How does an antibody grip a surface that mixes charged side chains with greasy ones? This site, on an NADH:ubiquinone oxidoreductase from Methylobacterium, sets arginine, aspartate and glutamate among methionine, isoleucine and proline. A binder has to cover the nonpolar patches while leaving the charges with either a partner or access to water.

The target sequence: MRLPLIACLVLACTGAAAETAPAPPAVVACDNLVTLRRLMVQQPEGDTIPAEFGGCRAIPAEGVGDVEKRAMIGDAPYECRSLKDGPCLWVRP

The starting antibody Fv: VH: QVQLVQSGAEVKKPGSSVKVSCKAFGGSISKYAISWVRQAPGQGLEWMGRIIPISGDTNYAQKFQGRVTLIADKSTNTAYMELSSLRSEDTAVYYCAGFNVTNPYNMKYIWGQGTMVTVSS VL: DIQMTQSPSSLSASVGDRVTITCRASQGISSWLAWYQQKPEKAPKSLIYAADKLQSGVPSRFSGSGSGTDFTLTISSLQPEDFATYYCQQLYSPPKTFGGGTKVEIK

Predicted starting complex, target first:
Amino acid sequence: MRLPLIACLVLACTGAAAETAPAPPAVVACDNLVTLRRLMVQQPEGDTIPAEFGGCRAIPAEGVGDVEKRAMIGDAPYECRSLKDGPCLWVRP
Amino acid sequence: QVQLVQSGAEVKKPGSSVKVSCKAFGGSISKYAISWVRQAPGQGLEWMGRIIPISGDTNYAQKFQGRVTLIADKSTNTAYMELSSLRSEDTAVYYCAGFNVTNPYNMKYIWGQGTMVTVSS
Amino acid sequence: DIQMTQSPSSLSASVGDRVTITCRASQGISSWLAWYQQKPEKAPKSLIYAADKLQSGVPSRFSGSGSGTDFTLTISSLQPEDFATYYCQQLYSPPKTFGGGTKVEIK
């Protein structure tokens, strides 16, 4: 039996229906800590970021890198995570 | 330079309540998140909950939900932990611990000296 | 709730020994882990924050490492004043649970 790396044609046993994966989780990330904190206090529903929070966006969890900076607001941890390009973005881990 | 000073030891009967105080000196209690941690004799540390005095926001460990009440009185610069329906297994030293919330990059806890609460018949 | 499993529960060591204490979280906690030293009848003393950052005034023989689920406190050369019980605590999410503790006894 061969691994699907070479034969992603696969193996009918790994057919499209069996290989459907759930969407990757996303995280809300903001370009500054204060904006992220204000957004978290508002507790928005669903995946919608209110328009007044420009500089915040949902990005795939796999798109955030290492922790560059840490902060604790109240007793809640916040991390500034590295990106491939540009400055780190703040998340609520 | 803030110090947390707790109230003195207490002896209580089962079924009663206890209220332990934690007073801040050298600064405002509103600058802190106050956590409460207990330690039964010869046992480890157990997180009970915390209060954010400036907002009054609380979070309790499920084990204590319904029995513990955390209170902050900004006018007396004092936090309180009230534990009701006391049982012998509530015999412990109770600590308050403060985390400065006005500098989110300062991650230093300050601890009160502890208050022994003994629950016996 | 995140459970913190700390090992060993106790150990005996000689002055000058290298001592290693481990702490394992039941789920990922990034680096939101603290280490405390507690001596008998005293409040805990903060040693390490953010898994590997030394609190001000703590001797450099103490160090922390790890991220995710596996964490280590190391005392590079044990001193007589290091006789104590050591605790880890996760600060990732409430309830902010502690490990069970490690009692270090000096021979």
């Amino acid at each position: 039996m061969r691994l699907p790396l070479i034969a992603c044609l696969v193996l009918a046993c790994t057919g499209a229906a069996a290989e459907t994966a759930p969407a990757p989780p996303a995280v809300v990330a903001c370009d500054n800590l204060v904006t992220l904190r204000r957004l978290m206090v508002q507790q928005p529903e669903g995946d919608t970021i209110p328009a007044e929070f420009g500089g915040c966006r949902a990005i795939p969890a796999e798109g955030v890198g290492d922790v560059e900076k840490r902060a604790m607001i109240g007793d809640a941890p916040y991390e500034c995570r590295s990106l491939k390009d540009g400055p780190c973005l703040w998340v609520r881990p | 330079q803030v110090q947390l000073v707790q109230s003195g030891a207490e002896v209580k009967k089962p079924g009663s309540s206890v209220k332990v105080s934690c007073k801040a000196f050298g600064g405002s209690i509103s600058k802190y998140a106050i956590s409460w941690v207990r330690q039964a004799p010869g046992q480890g540390l157990e997180w009970m909950g915390r209060i954010i005095p400036i907002s009054g926001d609380t979070n309790y460990a499920q084990k204590f939900q319904g029995r513990v009440t955390l209170i902050a009185d900004k006018s007396t610069n004092t936090a309180y932990m009230e534990l009701s329906s006391l049982r012998s297994e509530d015999t412990a030293v109770y600590y308050c611990a403060g985390f400065n919330v006005t500098n989110p990059y300062n991650m230093k806890y300050i601890w009160g000296q502890g208050t022994m609460v003994t629950v016996s018949s | 709730d995140i459970q913190m499993t700390q090992s060993p529960s106790s150990l005996s060591a000689s002055v000058g020994d290298r001592v290693t204490i481990t702490c394992r979280a039941s789920q990922g906690i990034s680096s939101w882990l603290a280490w405390y030293q507690q001596k008998p009848e005293k409040a805990p003393k903060s040693l390490i924050y953010a898994a590997d950052k030394l609190q001000s005034g703590v001797p450099s023989r103490f160090s922390g490492s790890g991220s995710g689920t596996d964490f280590t406190l190391t005392i590079s050369s044990l001193q007589p004043e290091d006789f104590a019980t050591y605790y880890c605590q996760q600060l990732y999410s409430p309830p902010k649970t502690f490990g069970g503790g490690t009692k270090v006894e000096i021979k």

Residues are numbered sequentially along each chain, not by an antibody scheme. All structures and effects on binding here are a prediction model's estimates, and none has been measured. Each design is compared with the reference, the best design up to that point.

## Two smaller side chains

What happens with heavy-chain Y105S and light-chain L91V? The tyrosine, in CDR-H3, lies against target L33, A71 and W90, while the leucine only grazes target M72, D75 and P77.

Predicted affinity is far lower, and the model cannot place the antibody reliably. Losing the aromatic ring is a plausible cause, though the valine may contribute.

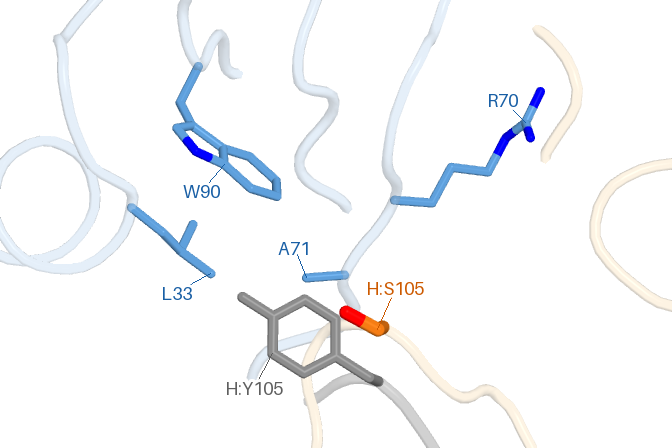
Heavy-chain Y105S near target L33, R70, A71 and W90, with the old side chain gray, the new one orange and target residues blue. These views use one predicted model apiece and draw its polar contacts as dashes; the text follows the consensus of the predictions, so the two can differ.

## Around the arginine

How does heavy-chain M107V/light-chain A50E fare? Both original residues rest on target R70, and the methionine also reaches target A71.

This design is expected to be a much weaker binder, with no trustworthy bound structure. Glutamate could pair with arginine in principle, but it may not fit in an alanine's space, and valine lacks methionine's reach. Either could be responsible.

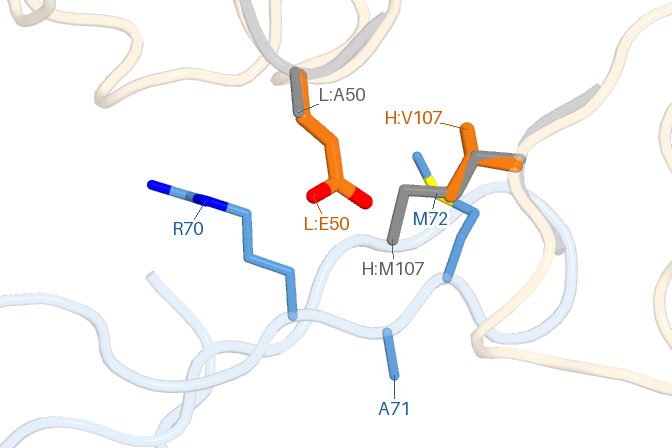
Heavy-chain M107V/light-chain A50E beside target R70, A71 and M72.

## Tryptophan and asparagine

What about heavy-chain Y105W with light-chain S31N? The tyrosine contacts target L33, A71 and W90, and the CDR-L1 serine hydrogen-bonds to target R70.

The pair is predicted to impair binding severely, and no convincing complex emerges. Tryptophan may be too bulky here, but its effect cannot be separated from the asparagine's.

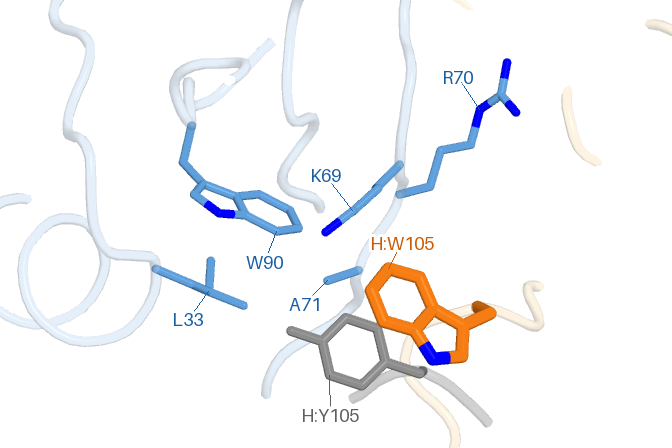
Heavy-chain Y105W near target L33, K69, R70, A71 and W90.

## Arginine in CDR-L1

What does light-chain W32R do? This tryptophan nestles against target R70, M72, P77 and E79, and also hydrogen-bonds to that glutamate.

The design badly underperforms in silico, and its position on the target becomes uncertain. Arginine could pair with target E79, but it probably replaces the broad ring poorly and would bring positive charge close to target R70.

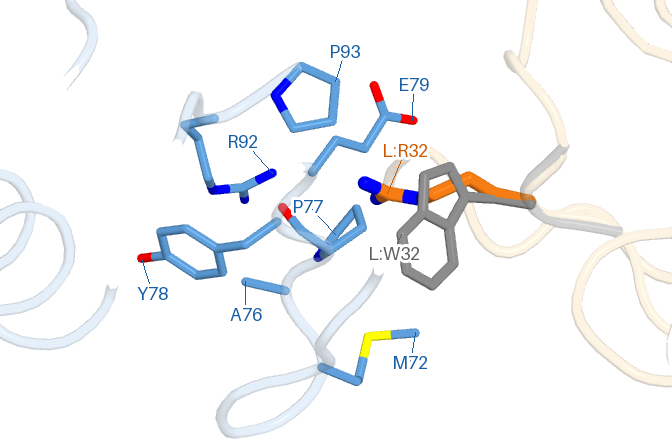
Light-chain W32R, overlaid on the reference pose, near target M72, P77, E79 and their neighbors.

## Two leucines

How do heavy-chain F99L and light-chain Y92L change things? The CDR-H3 phenylalanine sits against target M72, and the CDR-L3 tyrosine against target P93.

Together they are predicted to boost binding, so this design becomes the reference. Each leucine keeps its predecessor's partner. A smaller, nonaromatic side chain may fit one or both spots more comfortably, but the contacts don't reveal why, or which mutation matters.

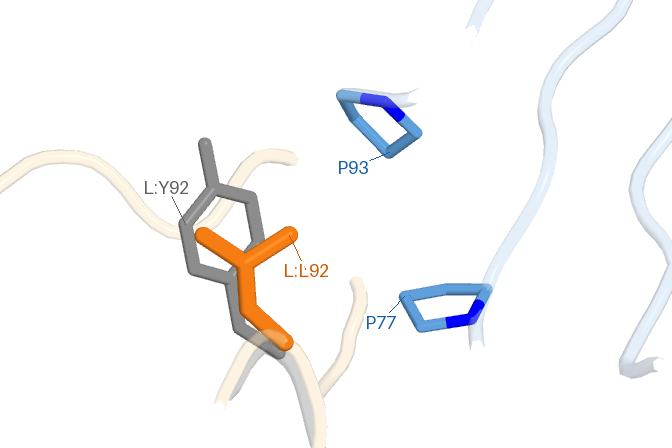
Light-chain Y92L with target P77 and P93.

## Glutamate in CDR-L1

What comes of light-chain S31E? The serine's hydroxyl forms a hydrogen bond with target R70.

Predicted affinity is about the same, and the reference stays. The glutamate does form a salt bridge with that arginine. It replaces an existing polar contact, however, and the cost of pulling water away from two charges may cancel any gain.

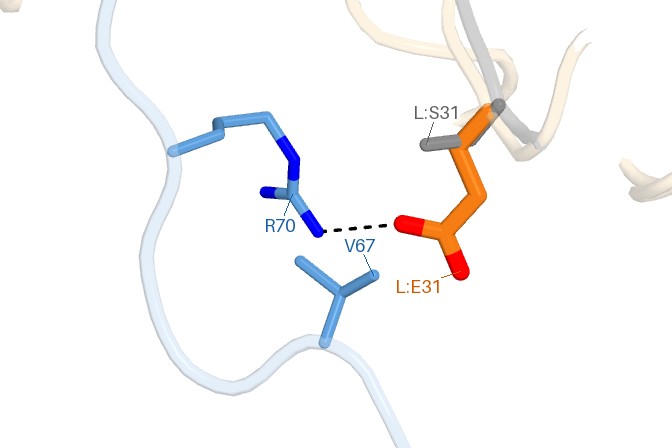
Light-chain S31E with target V67 and R70.

## Exchanging aromatics

How does light-chain W32F compare? The tryptophan offers a flat face to target R70, M72, P77 and E79, plus a hydrogen bond to the last of these.

The mutation is predicted to diminish binding sharply. Phenylalanine keeps those neighbors and adds target P93, while heavy-chain M107 picks up target M72 and light-chain S31 presses against target R70. But the hydrogen bond is gone, which suggests that tryptophan's ring NH, perhaps along with its larger surface, matters more than the added contacts.

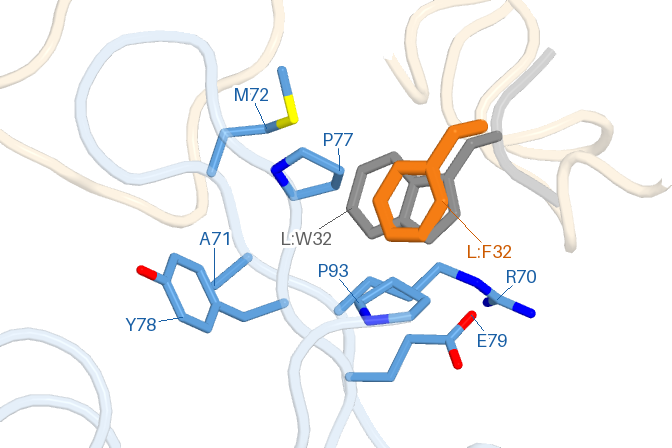
Light-chain W32F among target R70, M72, P77, E79, P93 and nearby residues.

## A pair in CDR-L3

What is the effect of light-chain L91F/K96N? The leucine just brushes target M72, D75 and P77. The lysine lies along target D75, making a salt bridge with its side chain and a hydrogen bond with its backbone.

A much weaker binder is expected. Phenylalanine settles against target M72, but asparagine finds no lasting partner. Losing the lysine's hold on the aspartate is the likelier explanation, although the added ring could also contribute.

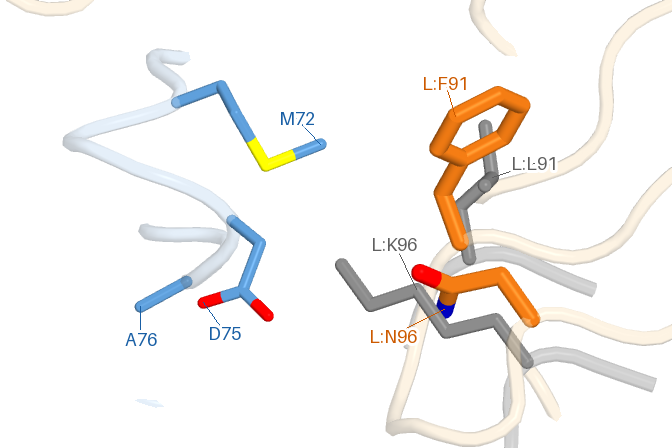
Light-chain L91F/K96N beside target M72, D75 and A76.

## Reversing a charge

What does light-chain K96D do by itself? The lysine engages both the carboxylate and the backbone of target D75.

Predicted affinity falls steeply, and the model no longer settles on a credible arrangement. Aspartate cannot replace those bonds and would probably repel target D75. Together with the asparagine design, this points to a need for a long, positive side chain.

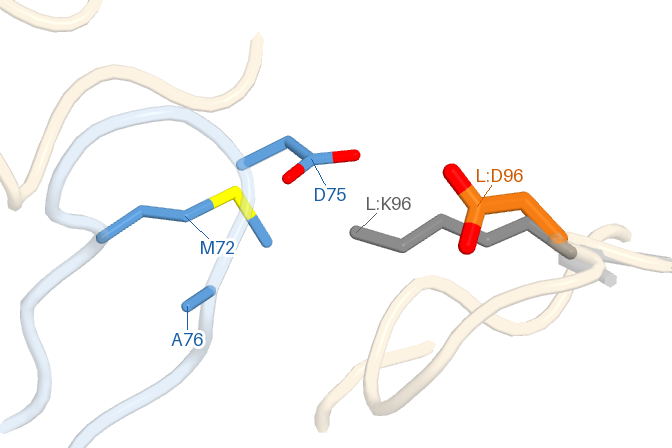
Light-chain K96D, overlaid on the reference pose, with target M72, D75 and A76.

## Phenylalanine in CDR-H2

Does heavy-chain S55F make a difference? The serine has no consistent contact with the target.

This design outperforms the reference in silico and takes its place, carrying both leucines forward. The new ring covers target I73 and G74, and heavy-chain M107 now reaches target M72. Glycine has no side chain, so a ring can lie close to its backbone. The gain probably comes from burying more nonpolar surface without giving up an existing contact.

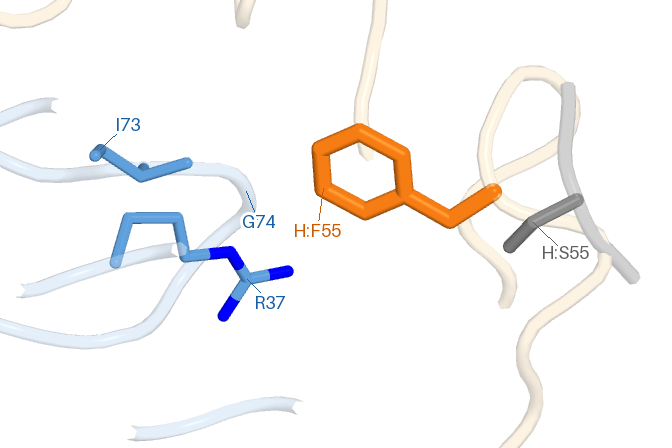
Heavy-chain S55F with target R37, I73 and G74.

## Glutamine in CDR-L3

What follows from light-chain L92Q? The leucine rests against P93, the target's C-terminal residue.

The mutation is predicted to impair binding, so leucine stays. Glutamine makes a hydrogen bond to the proline's backbone but gives up the packing. A bond that water could supply just as well is probably a poor trade for nonpolar contact with the proline ring.

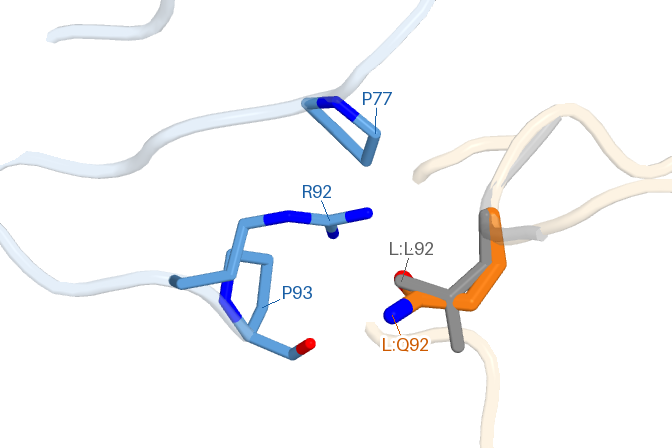
Light-chain L92Q with target P77, R92 and P93.

## An amide for a ring

How does light-chain W32N behave? The tryptophan spans target R70, M72, P77 and E79 while donating a hydrogen bond to the glutamate.

Predicted affinity is far lower, with no dependable binding mode. Asparagine can donate hydrogen bonds, but it is much smaller. Taken with arginine and phenylalanine, it suggests that this position needs a broad ring and a donor in the same side chain.

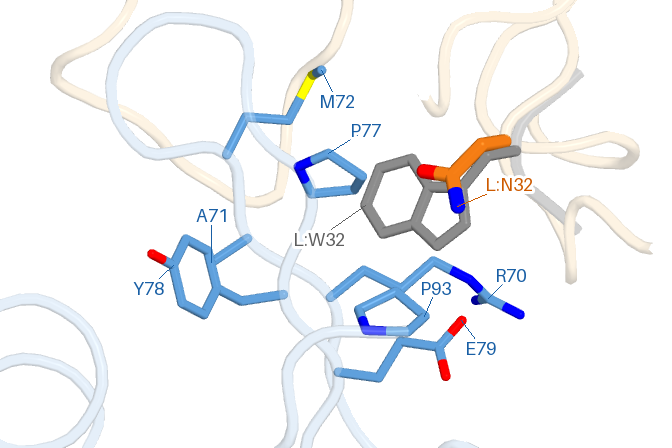
Light-chain W32N, overlaid on the reference pose, near target R70, M72, P77, E79 and their neighbors.

## Two heavy-chain loops

What happens with heavy-chain F55W/Y105K? The phenylalanine covers target I73 and G74, and in the current reference the tyrosine leans on target R70 and A71.

The combination is predicted to diminish binding greatly. Tryptophan keeps the phenylalanine's partners and extends to target R37, whereas lysine makes no stable contact. Replacing a ring with a positive charge beside target R70 looks the likelier cause, but the tryptophan is not tested alone.

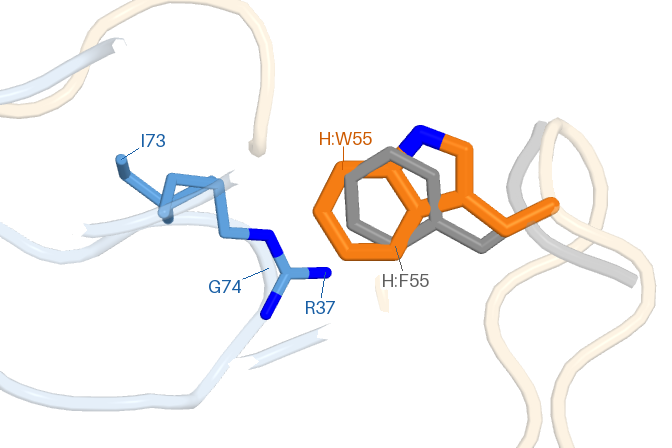
Heavy-chain F55W with target R37, I73 and G74.

## Removing a hydroxyl

What does heavy-chain Y105F change? The tyrosine lies against target R70 and A71, and phenylalanine differs from it only by the hydroxyl.

The two designs perform about equally in silico, so the reference is retained. Phenylalanine keeps both contacts, suggesting that the six-membered ring does the work and the hydroxyl is dispensable.

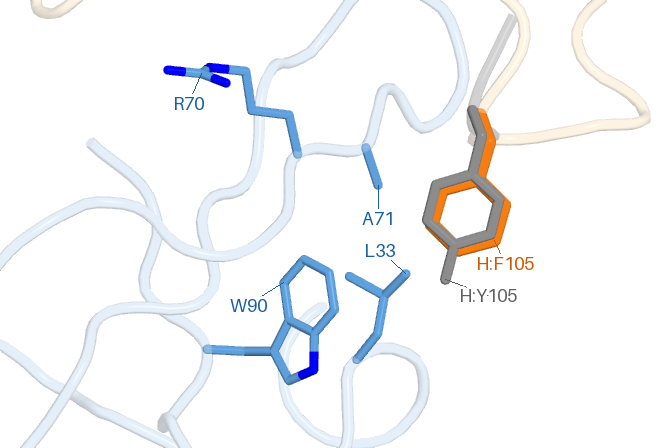
Heavy-chain Y105F near target L33, R70, A71 and W90.

## Aspartate in CDR-L1

How does light-chain S31D fare? It replaces the serine that hydrogen-bonds to target R70.

Predicted affinity is essentially unchanged, and serine stays. Aspartate forms a salt bridge with the arginine but also sits near the like charge of target E79, and heavy-chain L99 loses touch with target M72. These effects may offset one another, though glutamate also brought no gain, so the salt bridge may simply add little.

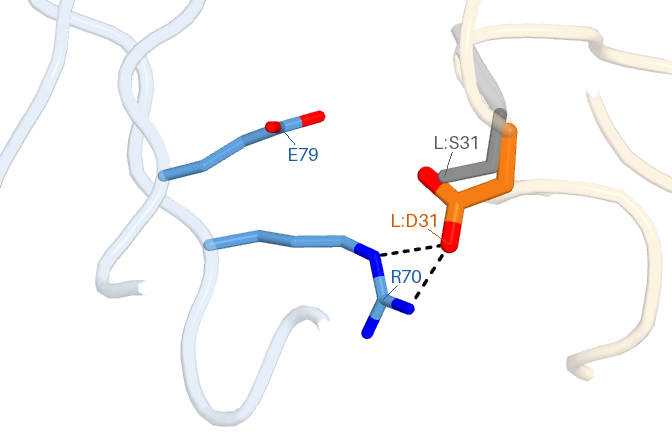
Light-chain S31D with target R70 and E79.

## Methionine and tyrosine

What about light-chain A50M/L92Y? The CDR-L2 alanine touches target R70, and the leucine, which here reverts to the starting residue, touches target P93.

This design is expected to be a far weaker binder. Both new residues keep those partners, but light-chain W32 gains target A71 and heavy-chain F55 loses target G74. Methionine may crowd the arginine and shift the antibody, although the returning tyrosine may share the responsibility.

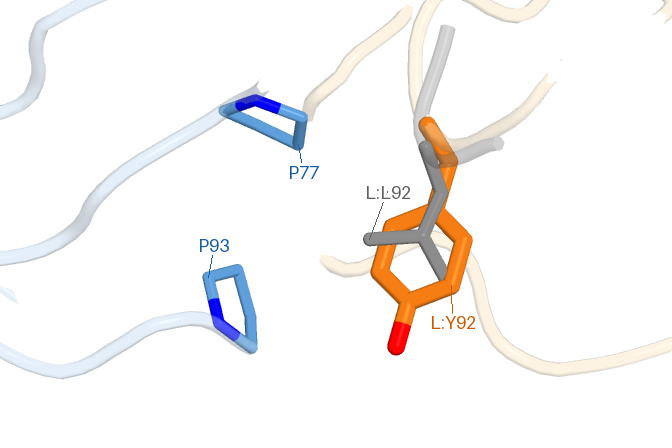
Light-chain L92Y with target P77 and P93.

## What this target wants

The best design overall carries heavy-chain S55F/F99L and light-chain Y92L. It is expected to be a much stronger binder than the start, though its modelled interface is only moderately confident.

Its sequence: VH: QVQLVQSGAEVKKPGSSVKVSCKAFGGSISKYAISWVRQAPGQGLEWMGRIIPIFGDTNYAQKFQGRVTLIADKSTNTAYMELSSLRSEDTAVYYCAGLNVTNPYNMKYIWGQGTMVTVSS VL: DIQMTQSPSSLSASVGDRVTITCRASQGISSWLAWYQQKPEKAPKSLIYAADKLQSGVPSRFSGSGSGTDFTLTISSLQPEDFATYYCQQLLSPPKTFGGGTKVEIK

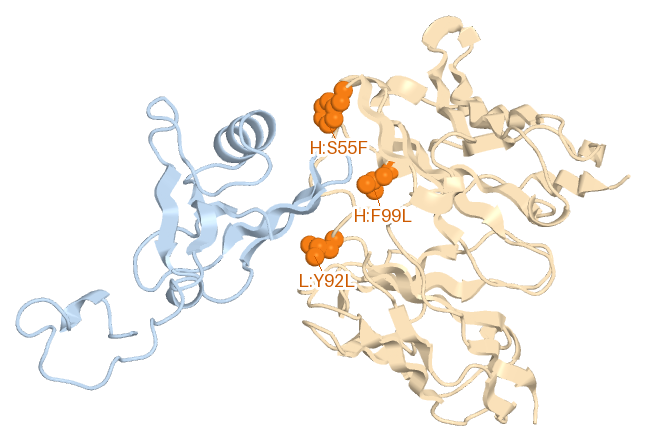
The final complex, with the target pale blue, the binder pale orange and side chains that differ from the start as orange spheres.

The predictions favor keeping two anchors: light-chain W32, whose ring spans the patch around target M72 and bonds to target E79, and light-chain K96, which joins heavy-chain R50 in pairing with target D75. Heavy-chain P104 adds a backbone hydrogen bond to target M72.

Around these, they favor nonpolar side chains: heavy-chain F55 over target I73 and G74, tyrosine or phenylalanine at heavy-chain 105, and the leucines at heavy-chain 99 and light-chain 92, which were introduced together. Heavy-chain M107 and the small light-chain A50 seem worth keeping beside target R70, though neither was changed alone. Serine, glutamate and aspartate serve about equally at light-chain 31.

They argue against replacing the anchor tryptophan, removing or reversing the lysine's charge, and trading the packing on target P93 for a hydrogen bond.